The target is a bacterial HIT domain-containing protein.

Target sequence: MPDVLDVNDPCLGCAIVRGETRPVGGVIARAPGLVLHGVAGPSPVPGWVVISSARHVRAWYDLEPDAASELGPFAARVMRAQREVLGAEHAYAFAIGDVLRHFHLHLVPRYSQTPQRLWGRAAFDAPASDHLPAQELEAAAQALAAALAG

Starting minibinder sequence: KETKEEIIERYEKRAKEIRNDIKLSSKEKMKELLRLIKEFEKEAKESGIFTPEEIKEVKGMLLNFLFI

Modelled complex:
Amino acid sequence: MPDVLDVNDPCLGCAIVRGETRPVGGVIARAPGLVLHGVAGPSPVPGWVVISSARHVRAWYDLEPDAASELGPFAARVMRAQREVLGAEHAYAFAIGDVLRHFHLHLVPRYSQTPQRLWGRAAFDAPASDHLPAQELEAAAQALAAALAG
Amino acid sequence: KETKEEIIERYEKRAKEIRNDIKLSSKEKMKELLRLIKEFEKEAKESGIFTPEEIKEVKGMLLNFLFI
């Protein structure tokens, strides 16, 4: 059974999708039932983005049919842009949902210069000292937006 | 007295502890992280050593812990 919150239930995922809170790069791209945006604040890699469901559903398996069918192709387009436009060597996909119960899929690029201590899920544990300047993070998000608009 | 970096590190550590706490439900983790962010903002403003831009940046860093 999908968990759908009413319009007055506070949710950071809903706030981002509705434009009430601006993540890195803002809203970068859209697909049916899906919104691509950056992370909420500083991160250790440029071009780390998130696909959130446009509606408040709690998990992948609760997506409406159009969002569910579009997720794979949309994620693939984004990760390809991470590789081809930003120069990532690899891209990870993580759907966790331990804290925020609004469906979201992290798409985390890895570059040749990314230290191995930050590979995979270790990127989520990067200390603040590894975080990149806001200008660099915004520039990477803009490059993805341009690539995906075309 | 604590430096900016020491304050940031203390809040980062507390956010990680909440995220990793097996005794807390998803809803409890959300509430605790939101409370932590408000607590940081208050402490940072009262300290007088953070610029508004620095406060926004650290709040963003703490907000990332909600997106798990």
């Amino acid at each position: 059974m999908p968990d759908v919150l009413d319009v007055n239930d506070p949710c950071l995922g809903c706030a981002i999708v509705r434009g009430e809170t601006r993540p890195v790069g803002g809203v970068i791209a859209r697909a049916p039932g899906l919104v691509l945006h950056g992370v909420a604040g500083p991160s250790p890699v440029p071009g780390w983005v998130v696909i959130s469901s446009a509606r408040h559903v709690r998990a992948w398996y609760d997506l409406e049919p159009d969002a569910a069918s579009e997720l794979g192709p949309f994620a693939a387009r984004v990760m390809r842009a991470q590789r081809e436009v930003l120069g990532a060597e690899h891209a990870y996909a993580f759907a966790i949902g331990d804290v925020l119960r609004h469906f979201h899929l992290h798409l985390v690029p890895r570059y040749s210069q990314t230290p191995q201590r930050l590979w995979g899920r270790a990127a989520f544990d990067a200390p603040a000292s590894d975080h990149l300047p806001a200008q660099e993070l915004e520039a990477a998000a803009q490059a993805l937006a341009a690539a995906l608009a075309g | 007295k604590e430096t900016k970096e020491e304050i940031i590190e203390r809040y980062e550590k507390r956010a990680k502890e909440i995220r990793n706490d097996i005794k807390l439900s998803s809803k409890e983790k959300m509430k605790e992280l939101l409370r932590l962010i408000k607590e940081f903002e208050k402490e940072a403003k009262e300290s007088g050593i953070f610029t508004p831009e620095e406060i926004k940046e650290v709040k963003g860093m703490l907000l990332n812990f909600l997106f798990i």

All structures and binding effects described here are predicted by computation, and none has been measured in a laboratory.

The first design changes the binder from I to G at position 8 and N to H at position 64, and predicted affinity is much lower than for the starting sequence, which remains the baseline (the best design so far). In the third helix, N64 hydrogen bonds to the backbone of target A40, G41 and P42, whereas H64 keeps only the P42 bond. In the first helix, G8 loses a marginal contact, and nearby E12 and K16 lose their bonds to target A128 and D125. Either region could account for the loss.

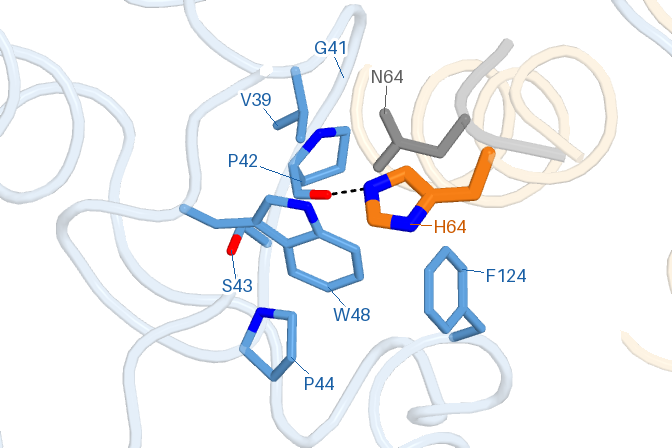
N to H at binder position 64 near target G41, P42 and W48, with the old side chain gray, the new one orange and target residues blue. Only one of the repeated predictions is pictured each time, with dashes for its possible hydrogen bonds; the discussion ignores those that don't recur across predictions.

Changing R to M at position 19, S to M at 26, E to F at 57 and F to H at 67 gives a large predicted loss. M19 cannot reproduce the arginine's salt bridge with target D125 or its bond to the F124 backbone, and M26 gives up a bond to the D98 backbone. Near the binder's C-terminus, H67 lacks the phenylalanine's contacts with target I16, V50 and L100. F57 adds contact with target H131, evidently without compensating.

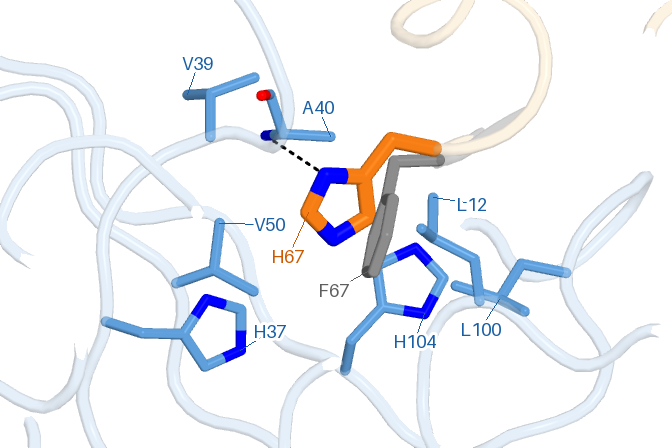
F to H at binder position 67, with target L12, V39, A40 and L100.

With K to V at position 16 and F to D at 67, the modelled interaction gets much weaker. V16 loses the lysine's bond to the target D125 backbone. D67 hydrogen bonds to target H104 but abandons the pocket lined by L12, I16, V50 and L100. A carboxylate is probably a poor match for these nonpolar surroundings.

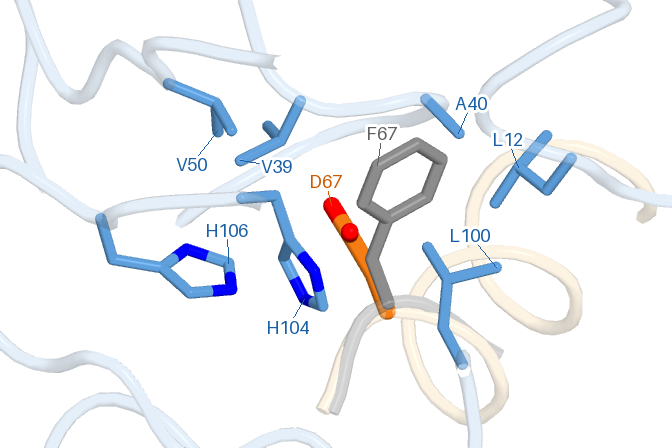
F to D at binder position 67, with target L12, L100, H104 and H106.

The combination of K to R at position 29, L to F at 33, E to D at 57 and N to D at 64 is computed to be strongly unfavorable. R29 and D57 keep their predecessors' contacts with target V99 and P42, and F33 finds no stable partner. D64 loses the bond to the target P42 backbone, plausibly because aspartate lacks asparagine's side-chain hydrogen bond donor. Binder K16 and S26 also lose their bonds to the target.

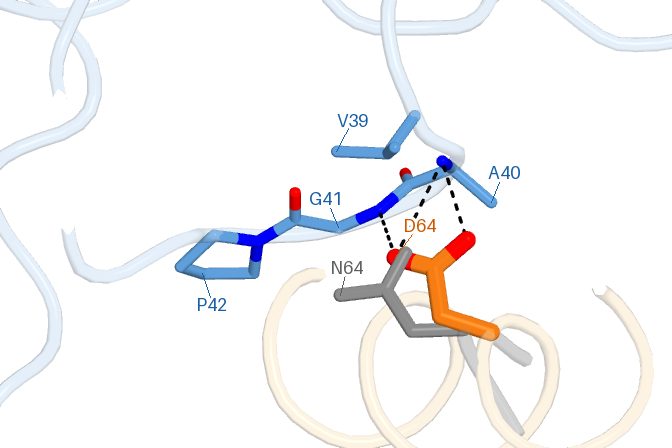
N to D at binder position 64, with target V39, A40, G41 and P42.

Predicted affinity is lower after changing E to V at position 12, K to N at 16, S to W at 26 and M to S at 61. The new residues at 12, 16 and 26 still touch the target but no longer bond to the backbone of its A128, D125 and D98. S61 trades contact with target H131 for a bond to P42. That bond and new ones from binder E9 apparently do not make up the difference.

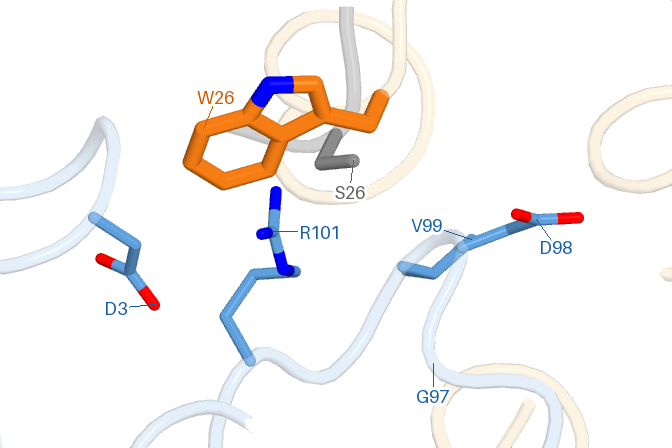
S to W at binder position 26, with target D98, V99 and R101.

Changing L to A at position 66 and I to V at 68 is predicted to strengthen binding, and this design becomes the baseline. A66 gives up the leucine's contact with target L12 and its backbone bond to L100. V68 loses target I96 and D98 but stays against F124 and keeps backbone bonds to V99 and L100. Meanwhile, binder L63 settles against target L12 and A40. Smaller side chains may let this end of the binder seat better, though neither change is tested alone.

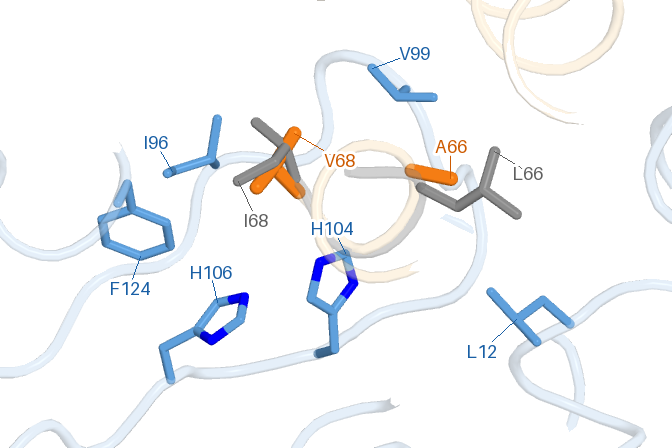
L to A at binder position 66 and I to V at 68, with target L12, I96, V99 and F124.

The next design changes R to E at position 19, S to E at 26, M to A at 30 and K to L at 31, and the predicted loss is large. No reliable binding arrangement emerges, so new contacts cannot be assigned. In the baseline, R19 and S26 bond to target D125 and D98, where glutamates might be repelled. Alanine would also cover less of target V99 and L100 than M30 does.

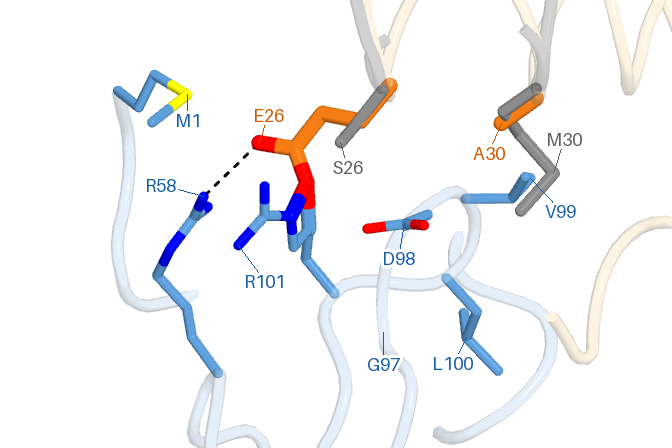
S to E at binder position 26 and M to A at 30, with target D98, V99, L100 and R101.

With E to R at position 12 and K to N at 16, predicted affinity is essentially unchanged, and the baseline is kept. N16 only grazes target D125, but R12 bonds to the backbone of D125 and A126, and binder E9 takes over the bond to A128. The first helix thus seems able to hold this target loop in more than one way.

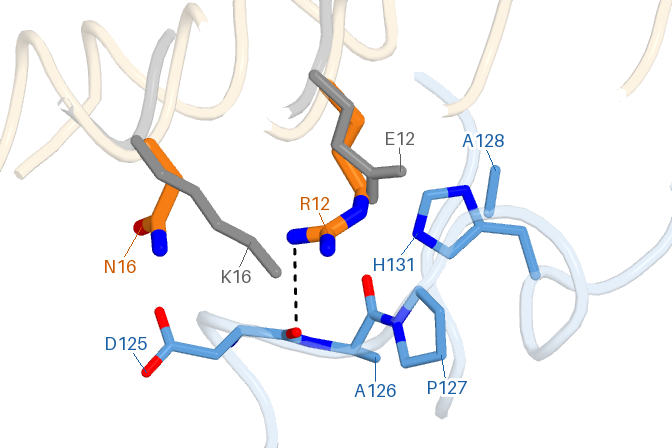
E to R at binder position 12 and K to N at 16, with target D125 through A128.

Changing S to H at position 26, N to S at 64, F to N at 67 and V to T at 68 makes the modelled interaction far weaker. H26 loses the bond to target D98, and the shorter S64 makes none of the asparagine's bonds to A40, G41 and P42. N67 retains target L12 but leaves I16 and L100, while T68 keeps its backbone bonds. The losses at 26, 64 and 67 are all plausible contributors.

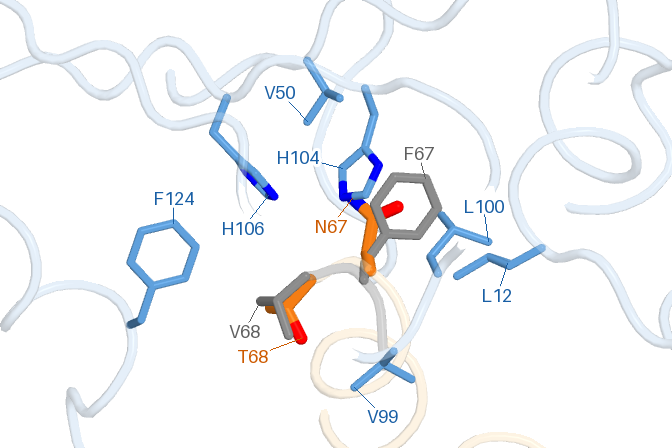
F to N at binder position 67 and V to T at 68, with target L12, V99, L100 and F124.

Together, R to M at position 19, L to I at 34, F to Q at 65 and V to I at 68 are computed to be unfavorable. The binder shifts on the target, with I34 reaching its L5, V7 and P10, I68 regaining its I96, and Q65 making no lasting contact. Binder positions 16 and 19 both lose their hold on target D125, which may outweigh the added nonpolar contact.

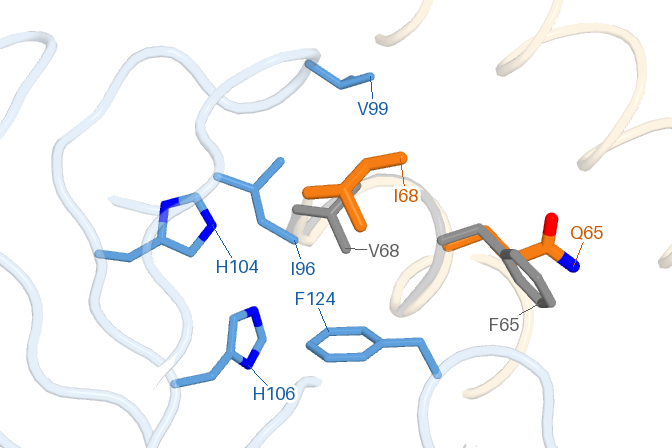
F to Q at binder position 65 and V to I at 68, with target I96, V99 and F124.

A design with R to H at position 19, K to R at 31, N to E at 64 and A to F at 66 is predicted to weaken binding greatly. Its placement on the target is too uncertain to interpret. It removes the baseline's R19 and N64, both bonded to the target backbone, and restores bulk at 66, but the cause cannot be singled out.

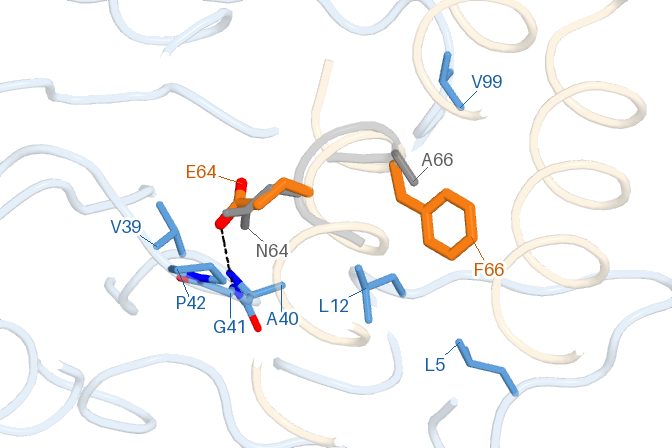
N to E at binder position 64 and A to F at 66, with target L12, A40, G41 and V99.

A large predicted loss follows from K to E at position 27, K to Y at 29, L to Q at 34 and V to T at 68. E27 and Q34 make little or no contact, and Y29 stays against target V99. T68 bonds to the target backbone from D98 to L100 but loses the valine's nonpolar contacts, and binder S26 and M30 also lose contacts with this loop. These differences only partly explain so large an effect.

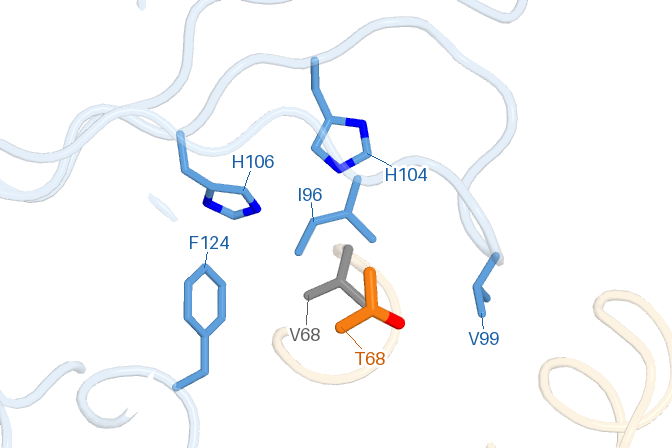
V to T at binder position 68, with target I96, V99 and F124.

Changing K to R at position 31 and V to D at 68 leaves the modelled interaction about as strong as before, so the baseline stands. Position 31 contributes little with either residue. D68 loses target F124 and brings like charge near D98, yet it bonds to the backbone of D98, V99 and L100, and binder A66 gains a backbone bond to L100. These effects may cancel, suggesting that position 68 need not be hydrophobic.

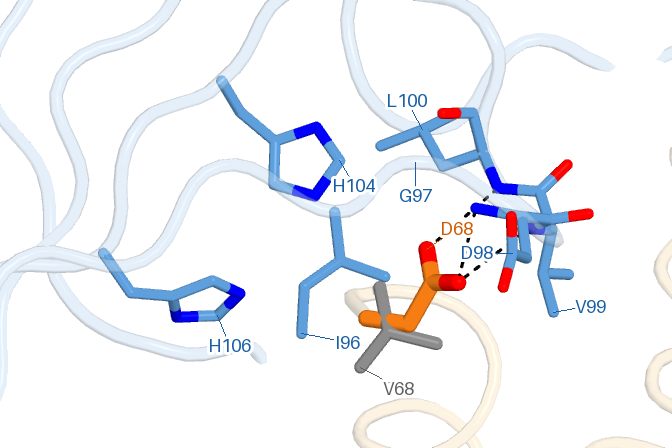
V to D at binder position 68, with target G97, D98, V99 and L100.

With N to T at position 64 and F to Y at 65, predicted affinity is lower. Position 65 is peripheral before and after. T64 still lies against target A40 and G41 but forms none of the asparagine's hydrogen bonds, making it the likelier cause. An amide, which both donates and accepts hydrogen bonds, appears well suited to this stretch of backbone.

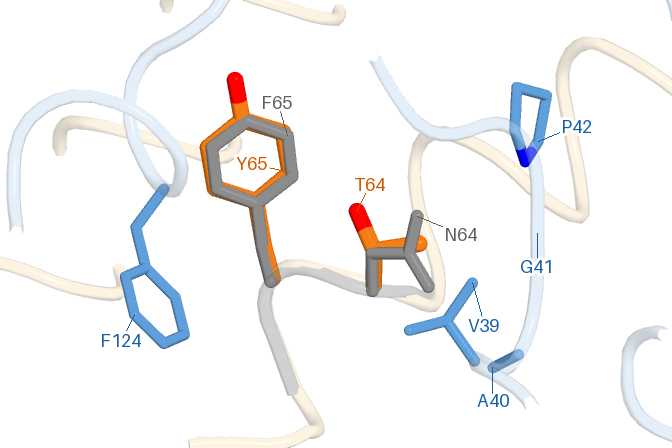
N to T at binder position 64 and F to Y at 65, with target A40, G41, P42 and F124.

The pair F to Y at position 67 and V to F at 68 is computed to be roughly neutral and is not carried forward. Y67 stays against target L12, I16 and L100 and adds a bond to the L12 backbone, though it loses H37 and H104. F68 extends to target I96 and D98 while retaining its backbone bonds. The site appears to accommodate both rings without net benefit.

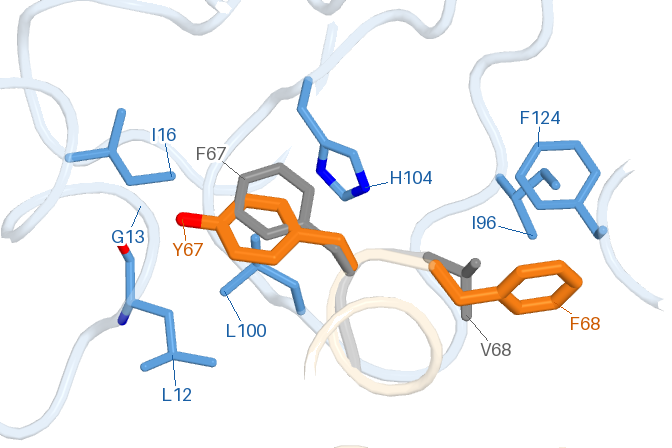
F to Y at binder position 67 and V to F at 68, with target L12, I16, I96 and F124.

Changing T to S at position 3, K to R at 27, L to R at 34 and F to L at 67 gives a predicted gain, and this design becomes the baseline. Position 3 remains outside the interface. In the second helix, residues that had little or no contact give way to arginines that reach the target: R27 forms a salt bridge with D6, and R34 bonds to the P10 backbone. L67 fills less of the pocket, resting against target V39 and H104, but keeps the backbone bond to H106. The arginine contacts offer a plausible explanation, although no change is isolated.

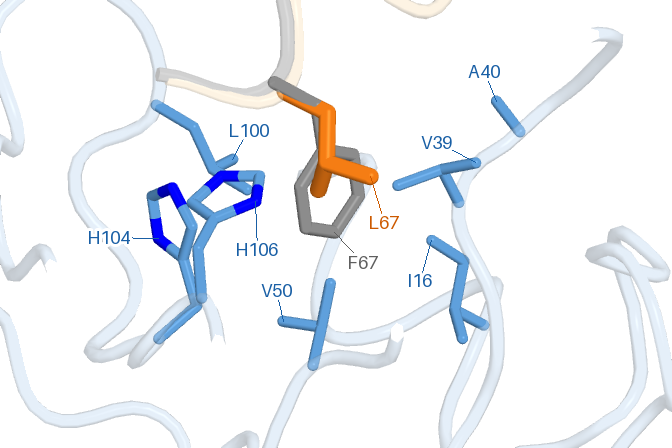
F to L at binder position 67, with target V39, H104 and H106.

When M changes to F at position 30 and L to F at 67, the modelled interaction gets weaker. F30 leaves target L100 and reaches P10 and L12. F67 again contacts target L12, I16, V50 and L100, while binder N64 loses V39. The broader contact does not explain the loss, although the two rings might crowd each other around target L12.

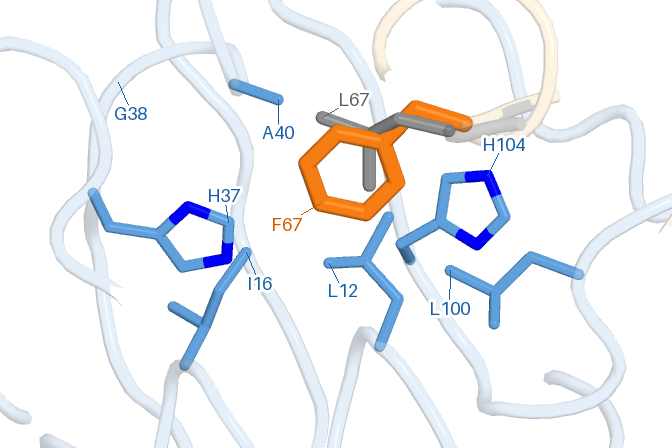
L to F at binder position 67, with target L12, I16, H37 and L100.

The changes R to K at position 19, N to H at 64, A to N at 66 and L to M at 67 lead to much lower predicted affinity, and the baseline is retained. No dependable model of the complex is obtained. Lysine preserves the charge at 19 but may not reproduce arginine's joint hold on target F124 and D125, and H64 already appeared to bond less fully than asparagine in the first design.

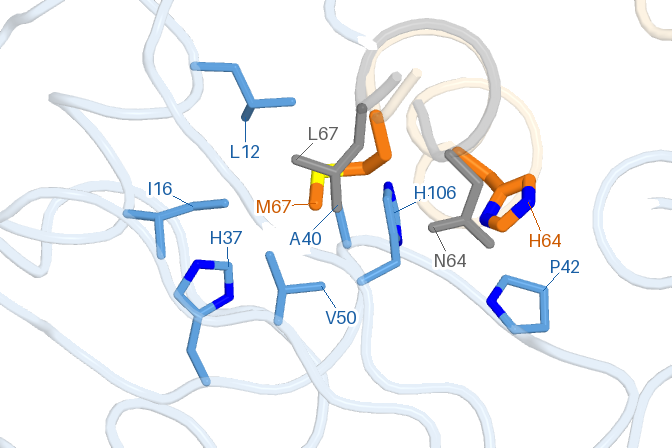
N to H at binder position 64 and L to M at 67, with target L12, A40, P42 and H106.

The best design overall carries S3, R27, R34, A66, L67 and V68. Its predicted affinity is much higher than that of the starting sequence, and its interface is modelled with confidence.

Final minibinder sequence: KESKEEIIERYEKRAKEIRNDIKLSSREKMKELRRLIKEFEKEAKESGIFTPEEIKEVKGMLLNFALV

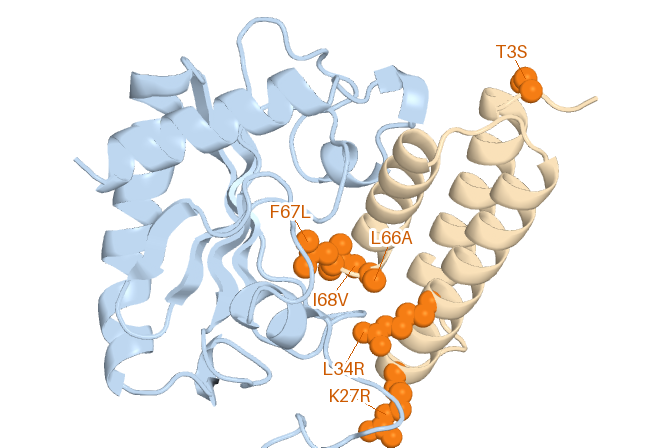
The final complex, with the target pale blue, the binder pale orange and side chains that differ from the start shown as orange spheres.

The predictions favor a binder that hydrogen bonds to the backbone of this target's loops. Asparagine at binder position 64 serves target A40 to P42, serine at 26 serves D98, and arginine at 19 serves F124 while pairing with D125. Every design replacing one of these is predicted to bind more weakly, although each also contains other changes. Binder positions 12 and 16 are more flexible, with either E and K or R and N holding the loop from target D125 to A128. In the second helix, the models favor keeping methionine at 30 against target V99 and L100, with arginines at 27 and 34 reaching D6 and P10.

At the binder's C-terminus, the favored combination is a small residue at 66, leucine at 67 and valine at 68, with backbone bonds to target V99, L100 and H106. Position 67 also tolerates phenylalanine or tyrosine in some designs, and 68 tolerates aspartate or phenylalanine. The predictions argue against H, D or N at 67, against the combinations containing T68, and against trading established hydrogen bonds for extra nonpolar contact.